# A minibinder against an SMI1/KNR4 family protein

The target was an SMI1/KNR4 family protein from Cytophagales.

Target sequence: MRAPLEPEVTALFLKITETGDLEPEDEICKRVLSIHDHWLSEEEARFMLSFSTLRSWPDYRHYLKEEDKFVVLFSALFQEGDIFYFEHSDDTVVPLESWQQLVARTTTGLREKQHFLFYVRRFRLLLVSAYDLNVAVYFLAPQHQAAFADRAQKCRLHLL

Starting binder sequence: MSSDIDFSDESIRYGLAIFHLKDAIEKFGDPNDPDIKEALRLASQAISSKNPLKKSESQIKLLKEIRKIIKSNPNLSEDFKQMVFEILDELES

Backbone model:
């Protein structure tokens, strides 16, 4: 039987969905998981791969290769322990039950159709889809940052 | 979480290629074509299997049927067929 969800997680997700971020006074370290090894300028961000603007199979295939980096990382995390997601329809936090569900929610968020918010219990961190193939990472337990960064690097993702 | 599923990079990429197949057919196929509708149904069936990361006999059969349906339809463009075959070739390798 899965251990009960930590009670603070639902409140944190609600705060993110209501305000778009967590306050600095929350004592939570925020980083960004990105396909780039640097912060993009506003101009660079305008030229980023966007799912909604893809018109050809070669461009679509290129986008999918970058998107897959996140799915591979999240799949490895899913194998290692519980992942919970925020269900927007009723504002609840529930466990992911299958790999197919993980893929569907991940890609929906990265394609900017509906944000995903995941809690990764092993690392006590939140993953929140952002724009331009970025994912916000909120570390509730800062000692896990290095291990998570190592996992991300193996998938050719960068923790900025 | 099921511990029976192999989450190796190879297995994950296989499972993802099935999602890519469905996505590509949905994005670029004529939604009113009965063969496109059937190909999408078969792709969804492959995704819904108990272990979508494994090249099972049932999944191979579904993918071969998708290839047959797409190959035999004269109203589909050659560019569309090539896209589907490219993805299917990766799945079969």
């Amino acid at each position: 039987m899965r251990a009960p969800l930590e009670p603070e997680v639902t409140a944190l997700f609600l705060k993110i969905t209501e305000t778009g971020d967590l306050e600095p006074e929350d004592e939570i370290c925020k980083r960004v998981l990105s396909i780039h090894d640097h912060w993009l300028s506003e101009e660079e961000a305008r030229f980023m791969l966007s799912f909604s603007t893809l018109r050809s199979w070669p461009d679509y295939r290129h986008y999918l290769k970058e998107e897959d980096k996140f799915v591979v990382l999240f799949s490895a995390l899913f194998q290692e322990g519980d992942i919970f997601y925020f269900e927007h329809s009723d504002d609840t936090v529930v466990p992911l039950e299958s790999w197919q569900q993980l893929v569907a929610r991940t890609t929906t968020g990265l394609r900017e159709k509906q944000h995903f918010l995941f809690y990764v219990r092993r690392f006590r961190l939140l993953l929140v889809s952002a724009y331009d193939l970025n994912v916000a990472v909120y570390f509730l337990a800062p000692q896990h940052q290095a291990a998570f960064a190592d996992r991300a690097q193996k998938c050719r993702l960068h923790l900025l | 979480m099921s511990s029976d599923i192999d989450f190796s990079d190879e297995s994950i990429r296989y499972g993802l290629a099935i999602f890519h197949l469905k996505d590509a057919i949905e994005k670029f196929g004529d939604p009113n074509d009965p063969d496109i509708k059937e190909a999408l149904r078969l792709a969804s069936q492959a995704i819904s299997s108990k272990n979508p990361l494994k090249k099972s006999e049932s999944q191979i059969k579904l993918l071969k049927e998708i290839r047959k349906i797409i190959k035999s339809n004269p109203n589909l463009s050659e560019d569309f067929k090539q896209m589907v075959f490219e993805i299917l070739d990766e799945l079969e390798s």

All structures and binding outcomes described here were predicted by computer rather than measured.

## F7Q/F28Y/S48G/E86D

The variant F7Q/F28Y/S48G/E86D ranked far lower than the starting design. The binder's loop residue F7 had rested against target S75, F78, Q79 and W99, and glutamine held none of them. In helix 1, Y28 kept target W57 but lost S56 and Y60. In helix 4, the shorter D86 gave up a hydrogen bond to target W57 and a salt bridge to R61. A backbone hydrogen bond from G48 to target Q100 apparently could not compensate.

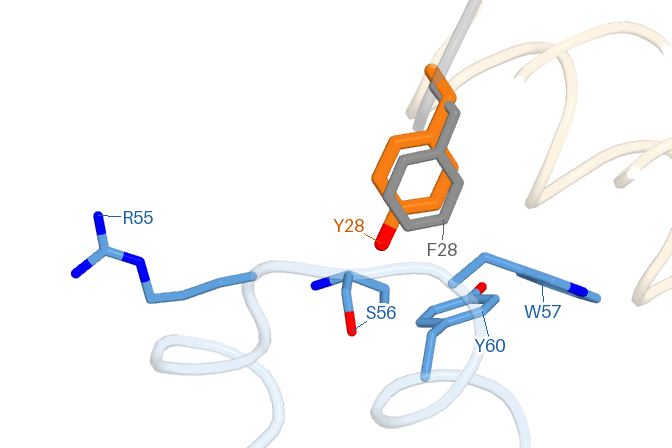
F28Y beside target R55, S56, W57 and Y60, with the old side chain gray, the new one orange and target residues blue. The close-ups each come from a single predicted structure, whose polar contacts are dashed; the text goes by what most predictions agree on, which may be fewer bonds.

## M1W/I47S

M1W/I47S was predicted to be deleterious. The binder's terminal tryptophan found target F78, but S47 in helix 2 lost the backbone hydrogen bond to target Q100. Binder I12 and L16 also parted from target V72 and V103, respectively, and these losses may have outweighed the gain.

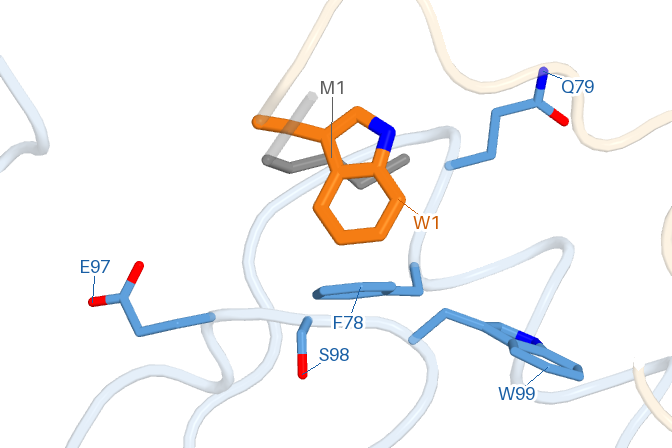
M1W near target F78, Q79 and W99.

## L16Y/D23N/I47K/S49E

A steep fall in rank followed L16Y/D23N/I47K/S49E. In helix 1, L16 had lain among target D68, V71, W99 and V103; tyrosine gained a hydrogen bond to E67 but left W99. Neutral N23 lost the salt bridge to target R111, and K47 only grazed target Q100, although E49 preserved its backbone bond there.

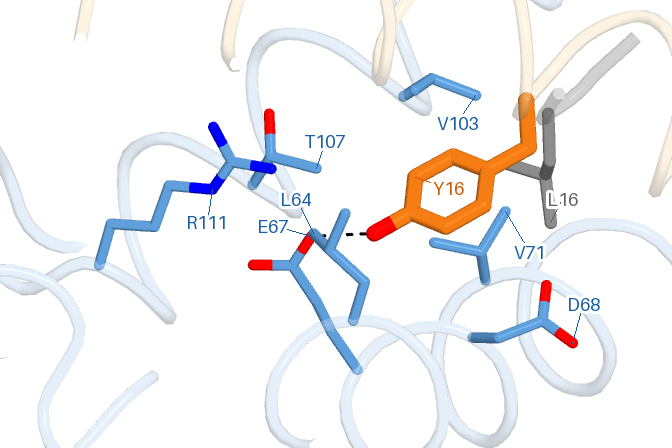
L16Y among target E67, D68, V71 and V103.

## G15D/H20Y/L53V/E86M

G15D/H20Y/L53V/E86M ranked far lower. Binder Y20 kept histidine's contacts with target L64 and D68, while D15 placed a carboxylate against target W99, probably a poor match for that ring. V53 no longer reached W99, and M86 lost the bonds to target W57 and R61. The binder shifted, taking F7 away from target F78, Q79 and W99.

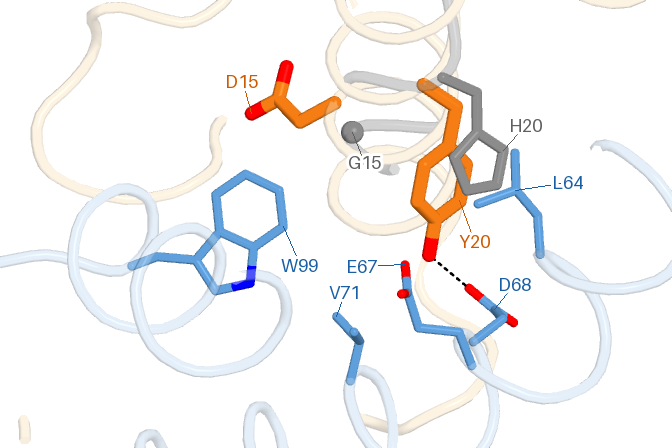
H20Y and G15D with target L64, D68 and W99.

## M1S/S3K/A17T/M83Q

M1S/S3K/A17T/M83Q ranked higher and became the current lead. In helix 4, Q83 stayed against target W57 as methionine had, and added side-chain and backbone hydrogen bonds with R61. K3 met target F78, while binder H20 and A24 gained backbone bonds to target Y60. S1 and T17 had no lasting contacts. An amide plausibly suited the polar surroundings of R61, but no single edit could be credited.

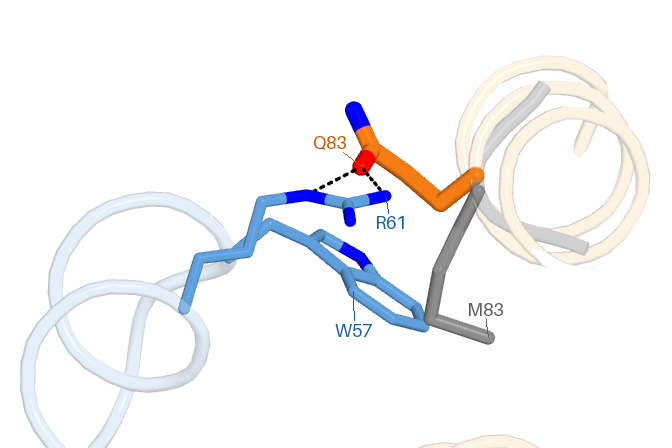
M83Q beside target W57 and R61.

## D23T/K27R/D79L/F80L

Against the new lead, D23T/K27R/D79L/F80L was predicted to be strongly deleterious. Binder K27 had lain along target F51, L54 and Y60, bonding to the backbone of the first two. Arginine kept only the L54 bond and brought its charge near target R55, a likely repulsion. T23 replaced the salt bridge to target R111 with a hydrogen bond, and neither new leucine touched target W57, which F80 had contacted.

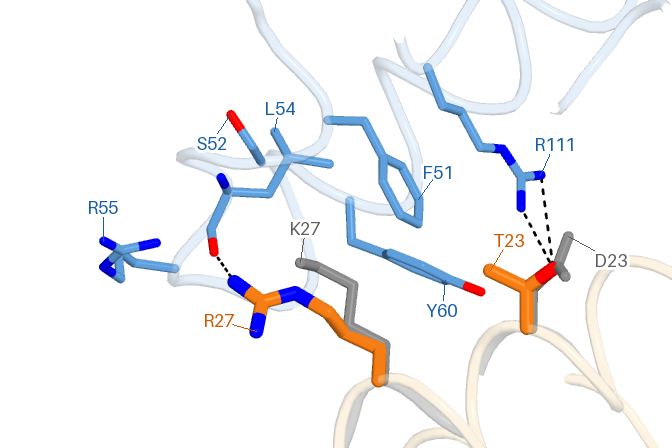
K27R and D23T with target F51, L54, R55, Y60 and R111.

## F7T/L16I/K27W/E86Q

F7T/L16I/K27W/E86Q ranked lower than the current lead. Every edit thinned the interface: T7 lost target F78 and W99, I16 lost D68 and V103, and W27 lost Y60 and the bond to F51's backbone. Uncharged Q86 could not sustain the salt bridge to target R61.

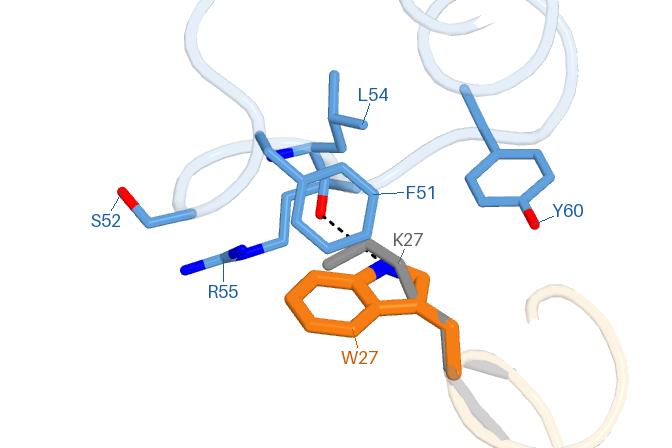
K27W near target F51, L54 and Y60.

## I12L/D23S

I12L/D23S was predicted to be beneficial and was carried forward. In helix 1, L12 retained target S75 and also reached W99, perhaps because leucine branches farther from the backbone. S23 stayed against target Y60 and exchanged the salt bridge with R111 for a hydrogen bond, so a negative charge appeared dispensable there. The gain came even though binder F7 lost target F78.

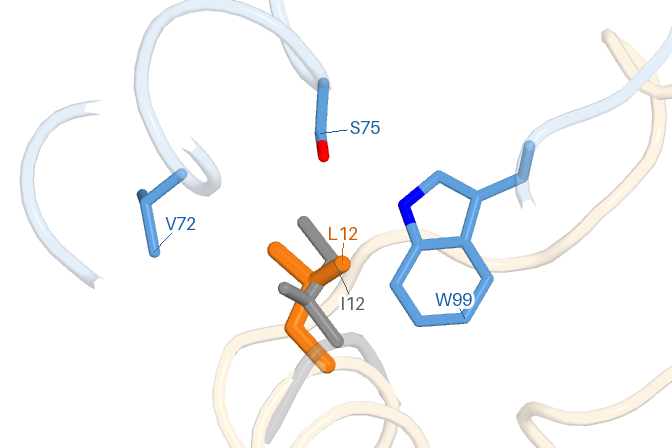
I12L with target V72, S75 and W99.

## S1V/F7L/L16Y/L53R

S1V/F7L/L16Y/L53R fell far below the current lead. V1 stayed clear of the target, and Y16 added a hydrogen bond to target D68. However, L7 held only target Q79, and R53 made no stable contact. Both loop positions had covered target W99, whose reduced packing was a plausible cause, along with binder I47's separation from target Q100.

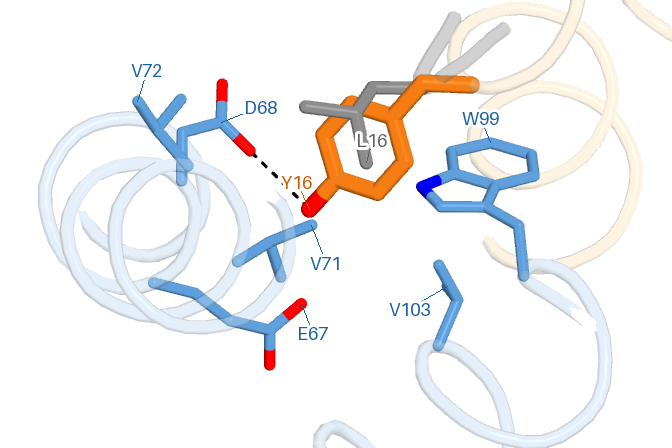
L16Y among target D68, V71, W99 and V103.

## I5L/A24T/Q59I/Q82N

With I5L/A24T/Q59I/Q82N the design ranked higher, and this variant became the current lead. In helix 1, T24 preserved alanine's contacts with target W57 and Y60 and added a hydrogen bond to Y60, a natural partner for a small hydroxyl side chain. L5 merely brushed the target, and I59 and N82 made no steady contact. Binder E86 regained its bond to target W57, while H20 and K27 each lost a hydrogen bond. T24 offered the most direct explanation, though it was never tested alone.

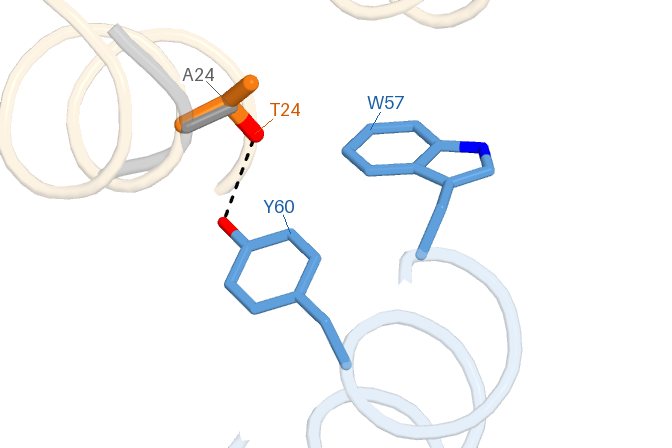
A24T beside target W57 and Y60.

## K3S/L16I

K3S/L16I was predicted to be neutral, and the lead stood. S3 lost lysine's bonds to the backbone of target F78 and G81, while I16 kept target V71 and W99 but not D68 or V103. Binder F19 gained target A104, yet the contacts did not readily explain why the losses cost so little.

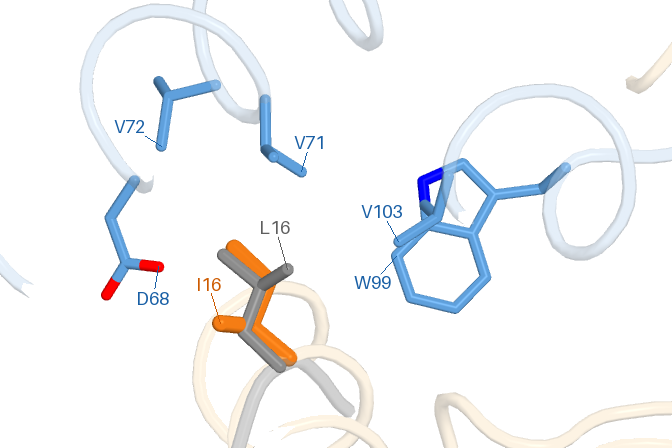
L16I among target D68, V71, W99 and V103.

## R13K/F28W

R13K/F28W ranked about level with the current lead and was not kept. Neither residue at binder position 13 engaged the target. W28 stayed on target Y60 and traded W57 for R55, suggesting room for a larger ring.

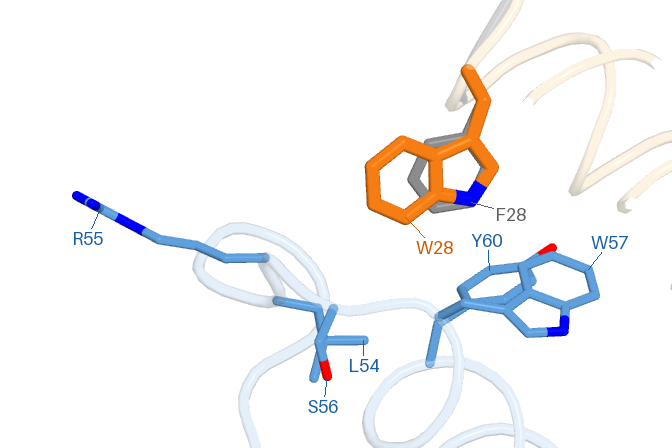
F28W near target R55, W57 and Y60.

## S2Y/S23W/K27I/I47S

S2Y/S23W/K27I/I47S left the rank essentially unchanged and was set aside. Y2 lost a bond to the backbone of target W99 but touched F78 and E97. W23 gave up its bond to target R111 and spread over L64, V103, T107 and R111. I27 retained packing against target F51 and Y60, and S47 kept the backbone bond to target Q100. Added packing may have balanced the lost hydrogen bonds.

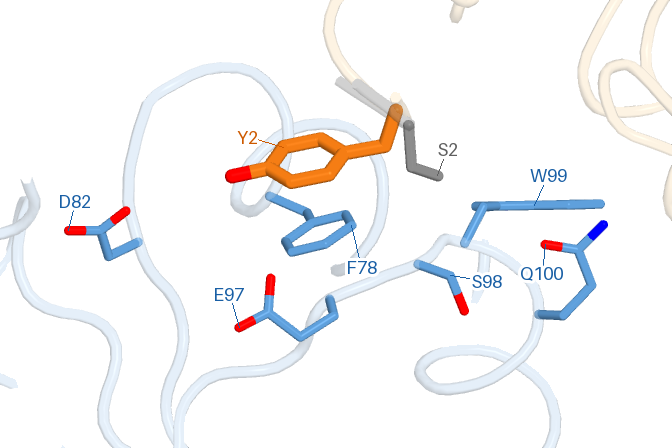
S2Y with target F78, E97, S98 and W99.

## L16F/F19L/T24N/Q83R

L16F/F19L/T24N/Q83R was predicted to be highly deleterious. The bulkier F16 exchanged target V103 for V72, the smaller L19 lost target Q100, and N24 lost both hydrogen bonds to target Y60. R83 still touched target W57, so a poorer fit along helix 1 seemed the likelier cause.

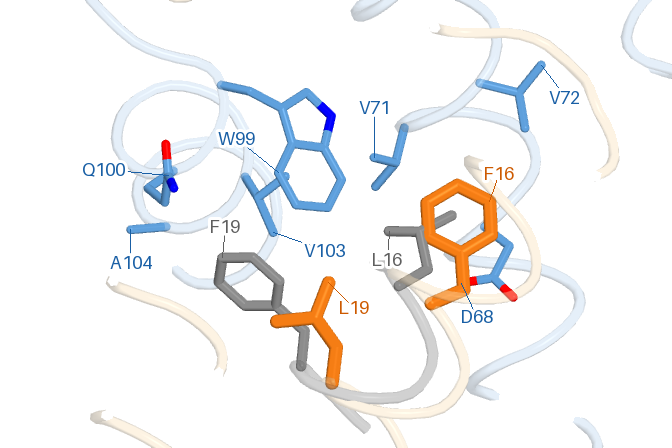
L16F and F19L with target V71, V72, W99, Q100 and V103.

## F7A/L12K/F28H/Q83N

The rank dropped sharply for F7A/L12K/F28H/Q83N. A7 lost all of phenylalanine's contacts, and K12 left target S75 and W99 for a hydrogen bond to Q79. H28 and N83 kept their predecessors' partners, which again pointed to lost nonpolar packing around target W99.

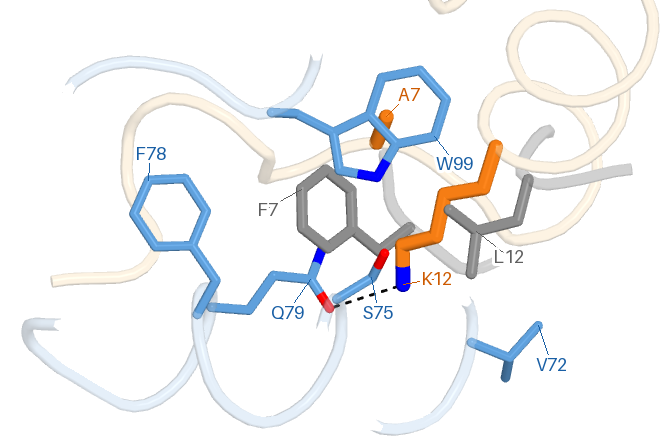
L12K and F7A with target S75, F78, Q79 and W99.

## K3W/R13K/L16R/F19Y

K3W/R13K/L16R/F19Y ranked lower. R16 formed a salt bridge with target D68 but left W99, and Y19 moved off target W99 and Q100 toward T107. W3 lost lysine's hold on target F78 and G81, and K13 stayed out of contact. The new charge pair apparently did not repay these losses.

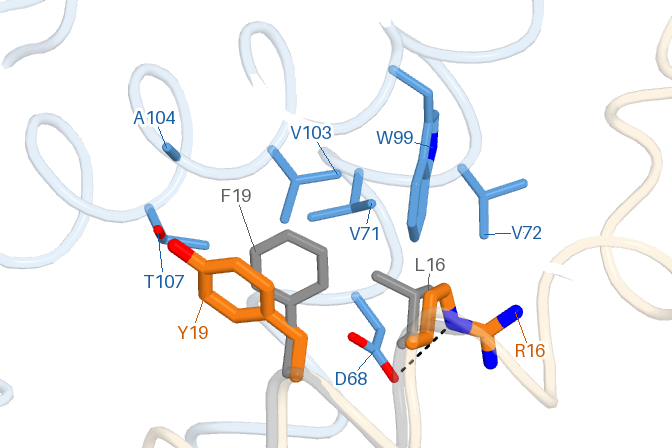
L16R and F19Y with target D68, W99, V103 and T107.

## The final design and what the target favored

The best design was the lead established by I5L/A24T/Q59I/Q82N, which also carried M1S/S3K/A17T/M83Q and I12L/D23S. It ranked far higher than the start, and its interface was predicted with confidence.

Final binder sequence: SSKDLDFSDESLRYGLTIFHLKSTIEKFGDPNDPDIKEALRLASQAISSKNPLKKSESIIKLLKEIRKIIKSNPNLSEDFKNQVFEILDELES

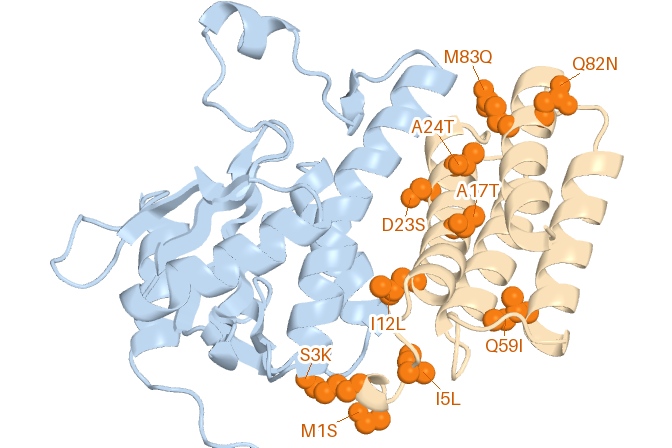
The final complex, with the target pale blue, the binder pale orange and side chains that differ from the start as orange spheres.

Because edits always came in groups, preferences at single positions remained inferences. The predictions most consistently favored nonpolar packing around target W99, supplied by binder F7, L12, L16, F19, P52 and L53. Every variant that replaced F7, F19 or L53 ranked lower. Position 16 favored an aliphatic side chain: isoleucine was tolerated in one setting, whereas aromatic rings and arginine appeared only in lower-ranked variants.

Around target W57, Y60 and R61, the predictions favored a mixed binder surface, with threonine at 24, an aromatic ring at 28, glutamine at 83 and glutamate at 86, which joined E90 in pairing with R61. Hydrogen bonds from binder H20 to target D68, from S23 to R111, and through the backbone at 47 and 49 to Q100 completed the main interface. Binder positions 2, 3, 13, 23 and 27 accepted some variation.

The predictions argued against shortening or neutralizing binder E86, placing arginine at 27 beside target R55, and trading the nonpolar cover of target W99 for a new polar contact.